Engineer: The target is a T9SS type A sorting domain-containing protein from an Ignavibacteria bacterium, possibly just one domain of it.

Target sequence: MLENFPNPFNPSTNIRFELLRRDKIELRVYDMLGNLVDVVYSGFLNAGTHDFKWNAKNVASGVYVCKIYTGGLSYGRKMMLIK

Starting antibody Fv, heavy (HC) and light (LC) chains, each numbered sequentially: VH: EVQLVESGGGLVQPGGSLRLSCAASGFTISSAAMSWVRQAPGKGLEWVANIIPVSGNTYYLDSLKGRFTISRDNAKNSLYLQMNSLRAEDTAVYYCARRVVPRSRSKFPWGQGTLVTVSS VL: DIQMTQSPSSLSASVGDRVTITCRASQGINDELAWYQQKPGKAPKLLLYAADKLESGVPSRFSGSGSGTDFTLTISSLQPEDFATYYCQQFFITPHTFGQGTKVEIK

The predicted pose of the binder on its target:
């Protein structure tokens, strides 16, 4: 399960997800036009609940999508930045 | 008119250092994920490094960690590759490129490449 | 690391032929794959991204398909300017590995 709080946020939010098995993952943030804004984490993580802080400095207010890439799949969640 | 232009290649002795530059025009380099990719003479393409927008996090081919450093200068709209402790196997054409992003409507240019030759 | 295996390593074909090149990932990469064309002495040119999205200015005879591990680049009617080496690259996770290349030659 992928979630973030607070939402809306300014300028940082905590992104939480659960990983069912150890895997090499990538956590990315995109804008609504599909541009890659940031890669919050890339590397191996053990199974369990993981939390990553995203600090949205130098980006405009708006809707962003965080996506977790794992096991050849991706899962996304909208996040609202209100500055 | 999106363009990347590399410079700084040349002949260097083993153990030497070289800094490659890549000037970007038509887009803001700090808002893009940028890559260096190299190609040894007569060989295939090899990804070298990325730098990420916003965070500025960097990722490298494992064999190059500690010797190569990717960086950018946002004021000059330029990407760099610092190469230290050079070896003969680092001889290649080095390209800068904007990392391809699925679903993005951006352009993903490559530079023309700059040749680095590591030889006595 | 994700290994990208291209098939064939080389091929010869005539102008007008339909040409198919495959790329297989050692693990799932979703649609995080690009195809490039490279002519001798030139920089690679992006043809397709997201497995099947055509880059602007690329002729429509180029098409891509696949998701997961198996991907195909197709040239529907080979033209003289299509002699080149073709590479796939995955962007699912670093290192962003390339296939070894497929050289397309005219008979």
């Amino acid at each position: 399960m992928l979630e973030n709080f607070p939402n809306p946020f300014n300028p940082s939010t905590n992104i939480r997800f659960e990983l069912l098995r150890r895997d090499k993952i990538e956590l990315r943030v995109y804008d609504m036009l599909g541009n890659l804004v940031d890669v919050v984490y890339s590397g191996f993580l053990n199974a369990g609940t993981h939390d990553f802080k995203w600090n949205a400095k130098n980006v405009a207010s708006g809707v962003y999508v965080c996506k977790i890439y794992t096991g050849g799949l991706s899962y996304g969640r909208k996040m609202m930045l209100i500055k | 008119e999106v363009q990347l232009v590399e410079s700084g290649g040349g002949l260097v002795q083993p153990g030497g250092s070289l800094r490659l530059s890549c000037a970007a025009s038509g887009f803001t380099i700090s808002s893009a994920a940028m890559s260096w990719v190299r190609q040894a003479p007569g060989k295939g393409l090899e990804w070298v490094a990325n730098i990420i927008p916003v965070s500025g996090n960097t990722y490298y081919l494992d064999s190059l960690k500690g010797r190569f450093t990717i960086s950018r200068d946002n004021a000059k709209n330029s990407l760099y590759l610092q190469m230290n402790s050079l070896r003969a196997e680092d001889t290649a054409v080095y390209y800068c490129a904007r990392r391809v992003v699925p679903r993005s409507r951006s352009k993903f240019p490559w530079g023309q490449g700059t040749l680095v030759t590591v030889s006595s | 690391d994700i290994q990208m295996t291209q098939s064939p390593s080389s091929l010869s074909a005539s102008v007008g032929d339909r040409v198919t090149i495959t790329c297989r990932a050692s693990q799932g990469i979703n649609d995080e794959l690009a195809w490039y064309q490279q002519k001798p002495g030139k920089a690679p040119k992006l043809l397709l991204y997201a497995a099947d999205k055509l880059e602007s200015g690329v002729p429509s005879r180029f098409s891509g398909s696949g998701s997961g591990t198996d991907f195909t680049l197709t040239i529907s009617s080979l033209q003289p300017e299509d002699f080149a080496t073709y590479y796939c690259q995955q962007f699912f996770i670093t290192p962003h590995t390339f296939g070894q290349g497929t050289k397309v030659e005219i008979k």

Analyst: All structures and outcomes here are predictions from a model, and none has been checked by experiment.

Engineer: The first trial is HC I52→V/R99→F with LC F92→S. HC I52 rests on target D38 and V39, and HC R99 forms a salt bridge with E26 and touches L36. LC F92 packs against target Y69, T70 and G72. What happens?

Analyst: The variant is a much poorer predicted binder than the start. HC V52 keeps only target V39, HC F99 finds no stable partner, and LC S92 retains just a backbone hydrogen bond to target R28. Lost packing and the lost salt bridge could both contribute.

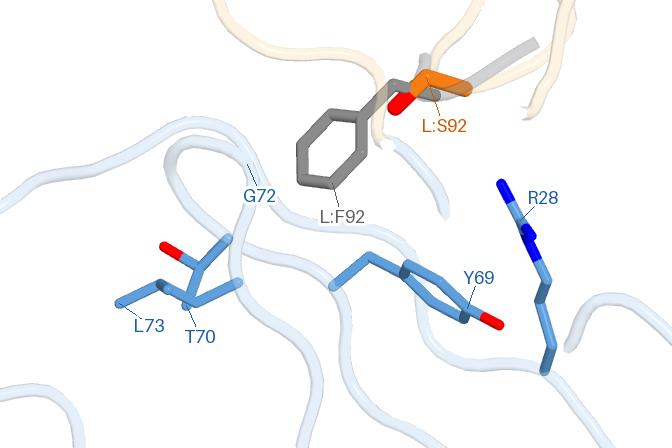
LC F92→S beside target R28, Y69, T70, G72 and L73, with the old side chain gray, the new one orange and target residues blue. Each close-up shows one of several predicted models, with close polar atoms joined by dashes; only those that persist from model to model count as bonds in the text.

Engineer: Again from the start, what about HC A33→L/I52→Y/R99→Y? HC A33 only grazes target L36, and the other two have the contacts just described.

Analyst: This is expected to be a far weaker binder. HC L33 still only grazes target L36, HC Y52 touches V39 without D38, and HC Y99 makes no lasting contact. The extra bulk seems to add little packing, though no one replacement can be blamed.

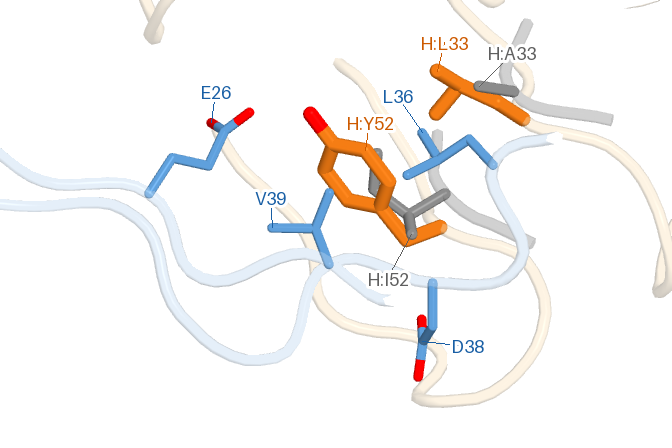
HC I52→Y/A33→L with target E26, L36, D38 and V39.

Engineer: Next is HC S55→R, in CDR-H2. The serine hydrogen-bonds to target D38.

Analyst: That gives a better predicted binder, which becomes the running best. The arginine forms a salt bridge with target D38 and a hydrogen bond to the V39 backbone. A long, positive side chain probably suits this acidic spot on the strand, enough to outweigh the loss of the salt bridge between HC R99 and target E26.

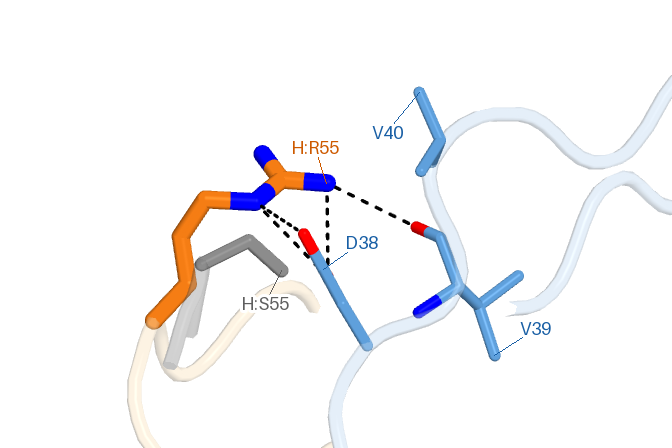
HC S55→R with target D38, V39 and V40.

Engineer: On that design, how does HC R103→T with LC E32→S/I93→Y fare? HC R103 lies near the like charge of target K67. LC E32 pairs with target R28 and leans on Y69, while LC I93 touches K24.

Analyst: It is predicted to bind much more weakly. HC T103 packs against target Y30 and G34, and LC Y93 adds a hydrogen bond to the K24 backbone, but LC S32 loses its hold on the target. The missing salt bridge to R28 is a plausible cause, although this trial doesn't isolate it.

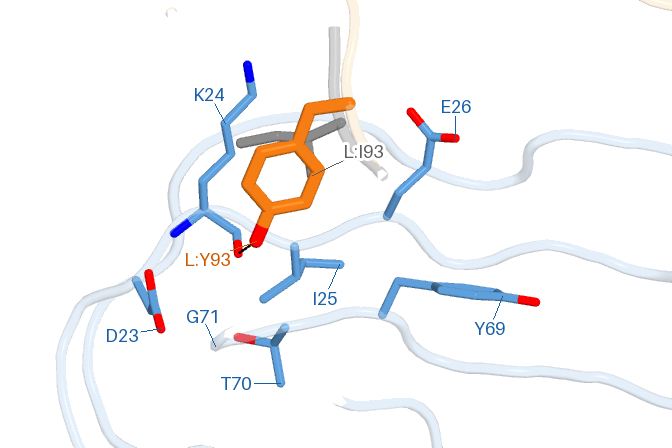
LC I93→Y with target K24, I25, E26 and nearby residues.

Engineer: What about LC G28→L? This CDR-L1 glycine just brushes target G72.

Analyst: The result is a poorer predicted binder. The leucine packs against target G71 and G72, but the backbone hydrogen bond from LC N30 moves from G72 to G71, and LC T94 loses its bond to K24. Added bulk may push neighboring contacts out of register.

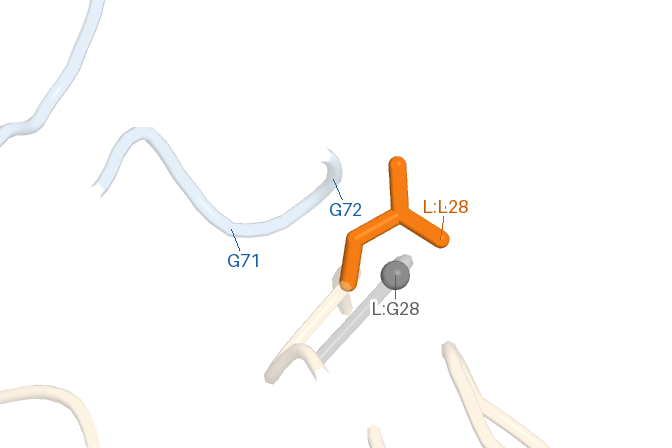
LC G28→L beside target G71 and G72.

Engineer: Now take HC I52→W with LC N30→Y/F91→E. HC I52 sits on target D38 and V39, LC N30 bonds backbone to backbone with G72, and the LC F91 backbone bonds to R28.

Analyst: Predicted binding is far weaker, and the antibody docks differently. HC W52 lands on target L73 and S74, LC Y30 meets the target's own Y30, and LC E91 hardly reaches K67 and S74. Changing three contact residues together apparently undoes the original fit.

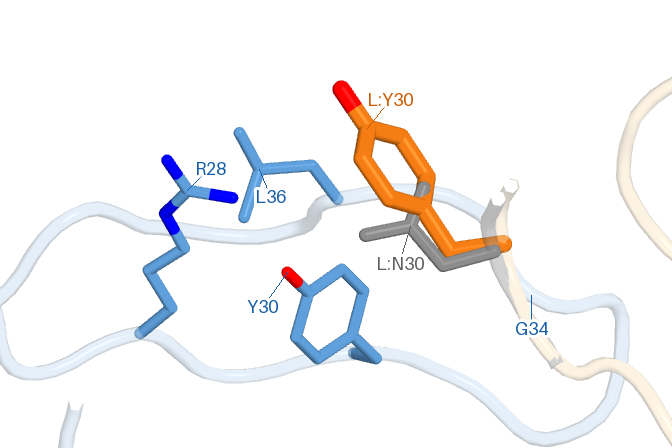
LC N30→Y with target R28, Y30, G34 and L36, the old binder superimposed on the new pose.

Engineer: And LC T94→F, in CDR-L3? The threonine's backbone hydrogen-bonds to target K24.

Analyst: This one is expected to be a stronger binder and takes over as the running best. LC F94 has backbone bonds to both target K24 and E26, and packs against E26 and V39. The broad ring probably covers surface that threonine cannot, helping to seat the loop along the target strand.

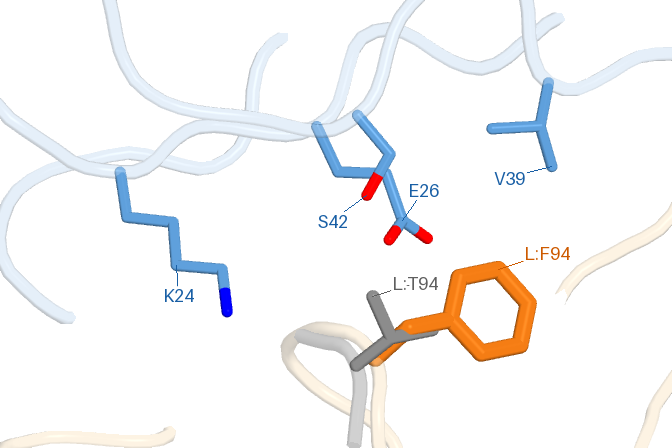
LC T94→F with target K24, E26, V39 and S42.

Engineer: To that, add HC S104→E and LC F92→Y/I93→L. HC S104 has no consistent contact by now. LC F92 lies against target Y69, T70, G72 and L73, and LC I93 against K24.

Analyst: Together they make a better predicted binder, and all three carry forward in the running best. LC Y92 keeps most of the packing and adds hydrogen bonds to the backbone of target T70, G72 and L73. LC L93 spreads across target K24, I25 and E26, while HC E104 only skims L33. The light-chain pair looks the likelier source of the gain, but the credit can't be divided.

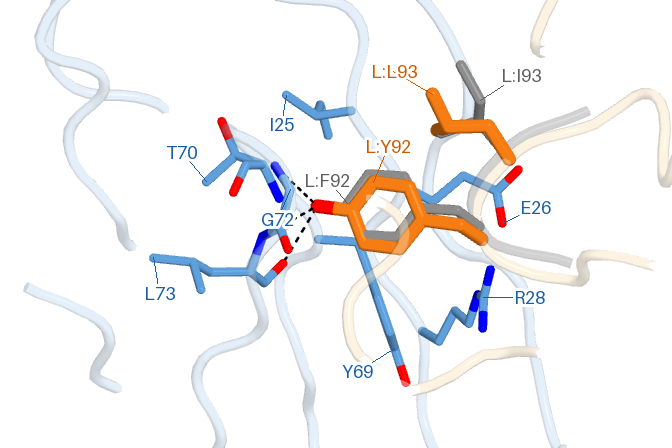
LC F92→Y/I93→L with target I25, E26, R28, Y69, T70, G72 and L73.

Engineer: What does HC I52→N do alone? The isoleucine still covers target D38 and V39.

Analyst: It yields a poorer predicted binder. Asparagine touches only target V39, as valine and tyrosine did at this position. Isoleucine's branched, nonpolar shape may be what lets it lie across both residues.

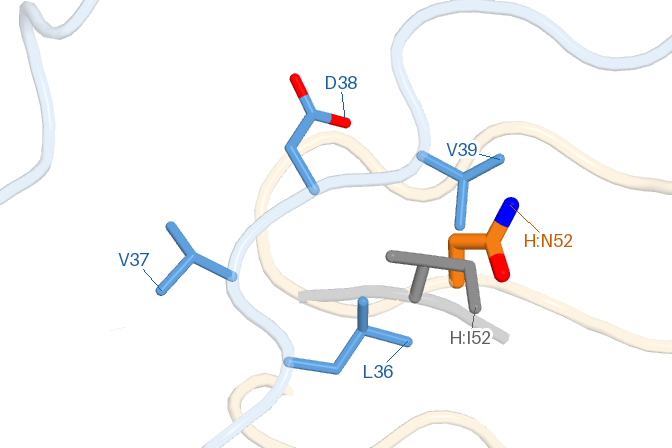
HC I52→N with target L36, V37, D38 and V39.

Engineer: How about LC F94→N? In the running best, the phenylalanine packs on target E26 and has backbone bonds to K24 and E26.

Analyst: Weaker binding is expected. Only the bond to target K24 survives. Asparagine could use the same backbone atoms, so the loss suggests that the ring's packing helps position them near E26.

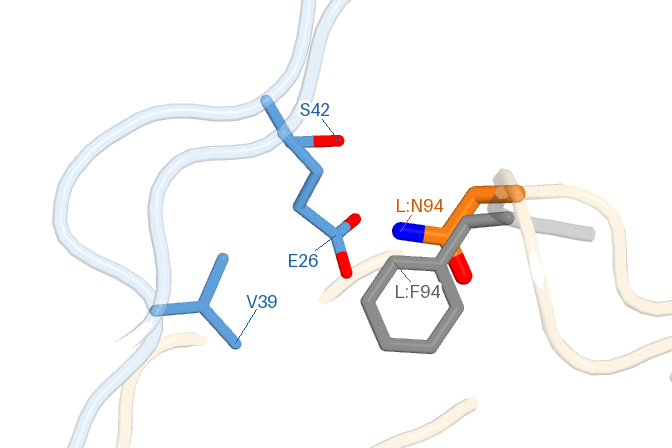
LC F94→N with target E26, V39 and S42.

Engineer: Consider HC R55→S/R103→G with LC F94→T. HC R55 holds target D38 and the V39 backbone. HC R103 now bonds to the backbone of target M32 and L33 and packs on L33, and LC F94 engages K24 and E26.

Analyst: That combination is a far poorer predicted binder. HC S55 trades the salt bridge for a hydrogen bond, and HC G103 scarcely meets the target loop. LC T94 gains a bond to target S42 but lets go of E26. Two earlier gains are reversed at once, so the glycine's share is unclear.

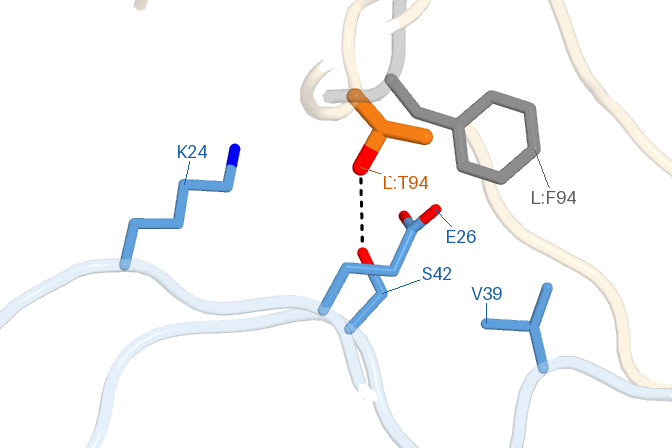
LC F94→T with target K24, E26, V39 and S42.

Engineer: Next comes HC A33→L/P53→L with LC Y92→V. HC A33 is in slight contact with target L36, and HC P53 rests on V37. LC Y92 packs and hydrogen-bonds along the target stretch from Y69 to L73.

Analyst: It is expected to be a much weaker binder. No reliable binding arrangement emerges, so there are no new contacts to interpret. Removing both the proline and the aromatic ring could unsettle separate parts of the interface, but that is conjecture.

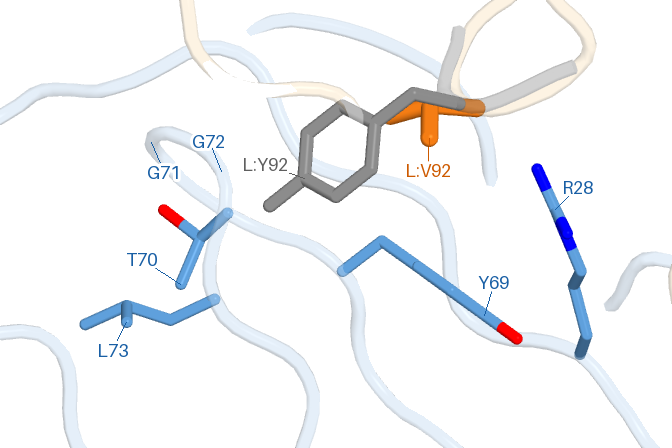
LC Y92→V with target R28 and Y69 through L73.

Engineer: What if LC F94→T is the only replacement, at the position that contacts target K24 and E26?

Analyst: Even alone, it makes a much poorer predicted binder. Threonine keeps the backbone bond to target K24 and loses E26, and several contacts elsewhere shift. Like asparagine, it seems unable to supply the ring's packing, though the contacts don't clearly explain why it fares worse.

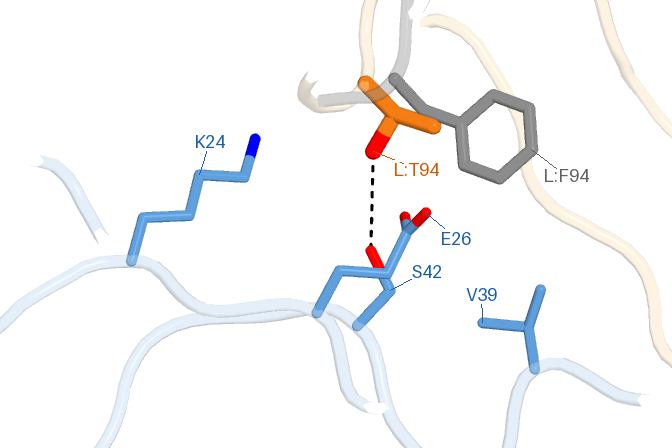
LC F94→T as a single replacement, with target K24, E26, V39 and S42.

Engineer: And HC P53→G, where the proline packs against target V37?

Analyst: Predicted binding weakens greatly. Glycine makes only glancing contact with target V37 and D38. HC I52 also loses target D38, and HC R55 its bond to the V39 backbone. Proline restricts the backbone while glycine frees it, so the proline probably holds CDR-H2 in shape for its neighbors.

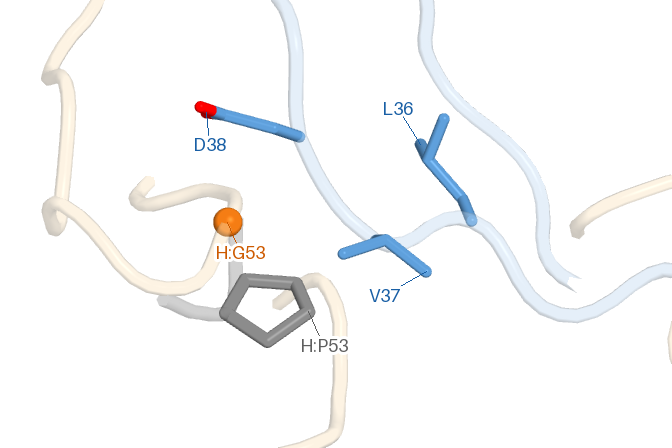
HC P53→G with target L36, V37 and D38.

Engineer: What about LC Y92→I? The tyrosine touches target Y69, G72 and L73 and bonds to the backbone of T70, G72 and L73, while its own backbone bonds to R28.

Analyst: This is a poorer predicted binder. Isoleucine keeps the bond to target R28 and the packing on Y69, but loses the rest. Being nonpolar is apparently not enough here, since it has neither tyrosine's reach nor its hydroxyl.

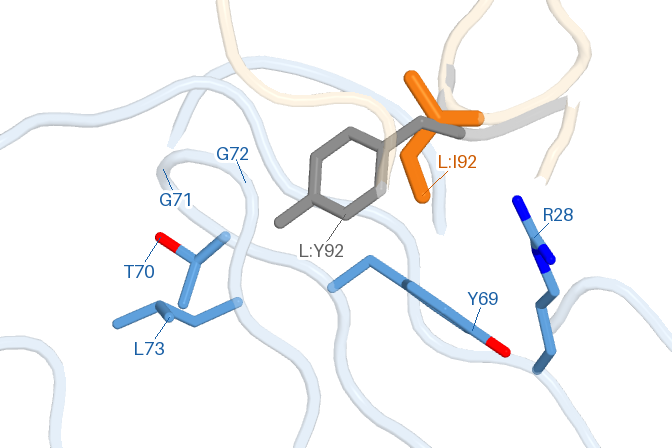
LC Y92→I with target R28, Y69, T70, G71, G72 and L73.

Engineer: Then there is HC N57→L/V101→W with LC E32→L. HC N57 bonds to the target V39 backbone, HC V101 packs against L33 and N35, and LC E32 contacts R28 and Y69.

Analyst: The variant is expected to be a far weaker binder, and its placement on the target is too uncertain to assign contacts. Leucines cannot make the original hydrogen bond or salt bridge, and tryptophan may crowd the target loop, but these possibilities can't be separated.

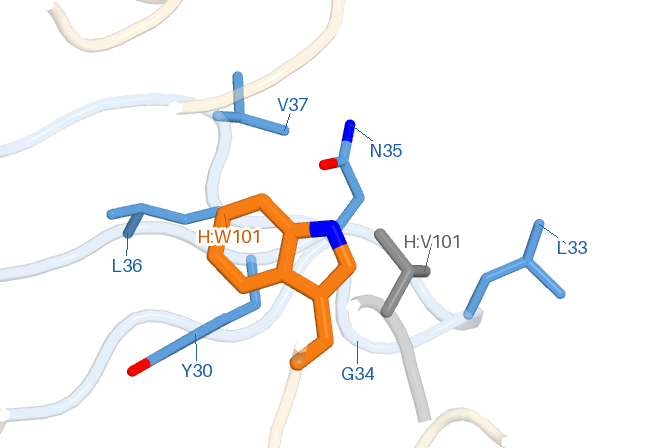
HC V101→W with target Y30 and L33 through V37, the variant superimposed on the earlier design's pose.

Engineer: Which design comes out best overall?

Analyst: The one carrying HC S55→R/S104→E and LC F92→Y/I93→L/T94→F. It is a far better predicted binder than the start, with a confidently modelled interface.

Its sequence is: VH: EVQLVESGGGLVQPGGSLRLSCAASGFTISSAAMSWVRQAPGKGLEWVANIIPVRGNTYYLDSLKGRFTISRDNAKNSLYLQMNSLRAEDTAVYYCARRVVPRERSKFPWGQGTLVTVSS VL: DIQMTQSPSSLSASVGDRVTITCRASQGINDELAWYQQKPGKAPKLLLYAADKLESGVPSRFSGSGSGTDFTLTISSLQPEDFATYYCQQFYLFPHTFGQGTKVEIK

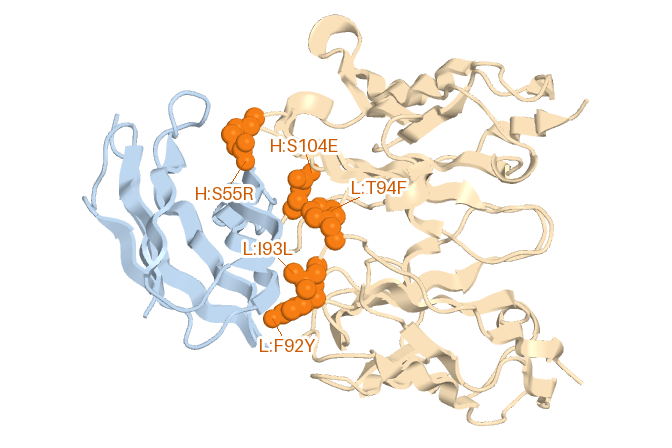
The whole final complex, with the target pale blue, the binder pale orange and side chains that differ from the start as orange spheres.

Engineer: So what does this target want from a binder?

Analyst: The predictions favor a hold on two strand regions. Along target V37 to V39, they favor branched, nonpolar HC I52, rigid HC P53, and positive HC R55 to pair with D38. Along target K24 to R28, they favor CDR-L3 backbone hydrogen bonds supported by an aromatic ring at LC 94. Beside that, tyrosine at LC 92 offers both packing and hydrogen bonding from target Y69 to L73. Acidic LC E32 opposite target R28 and nonpolar LC L93 also look useful, though neither is tested alone.

The predictions disfavor small polar residues at LC 94, losing the ring at LC 92, asparagine at HC 52, glycine at HC 53, and leucine's bulk at LC 28, where a new contact appears to cost the neighboring ones their fit.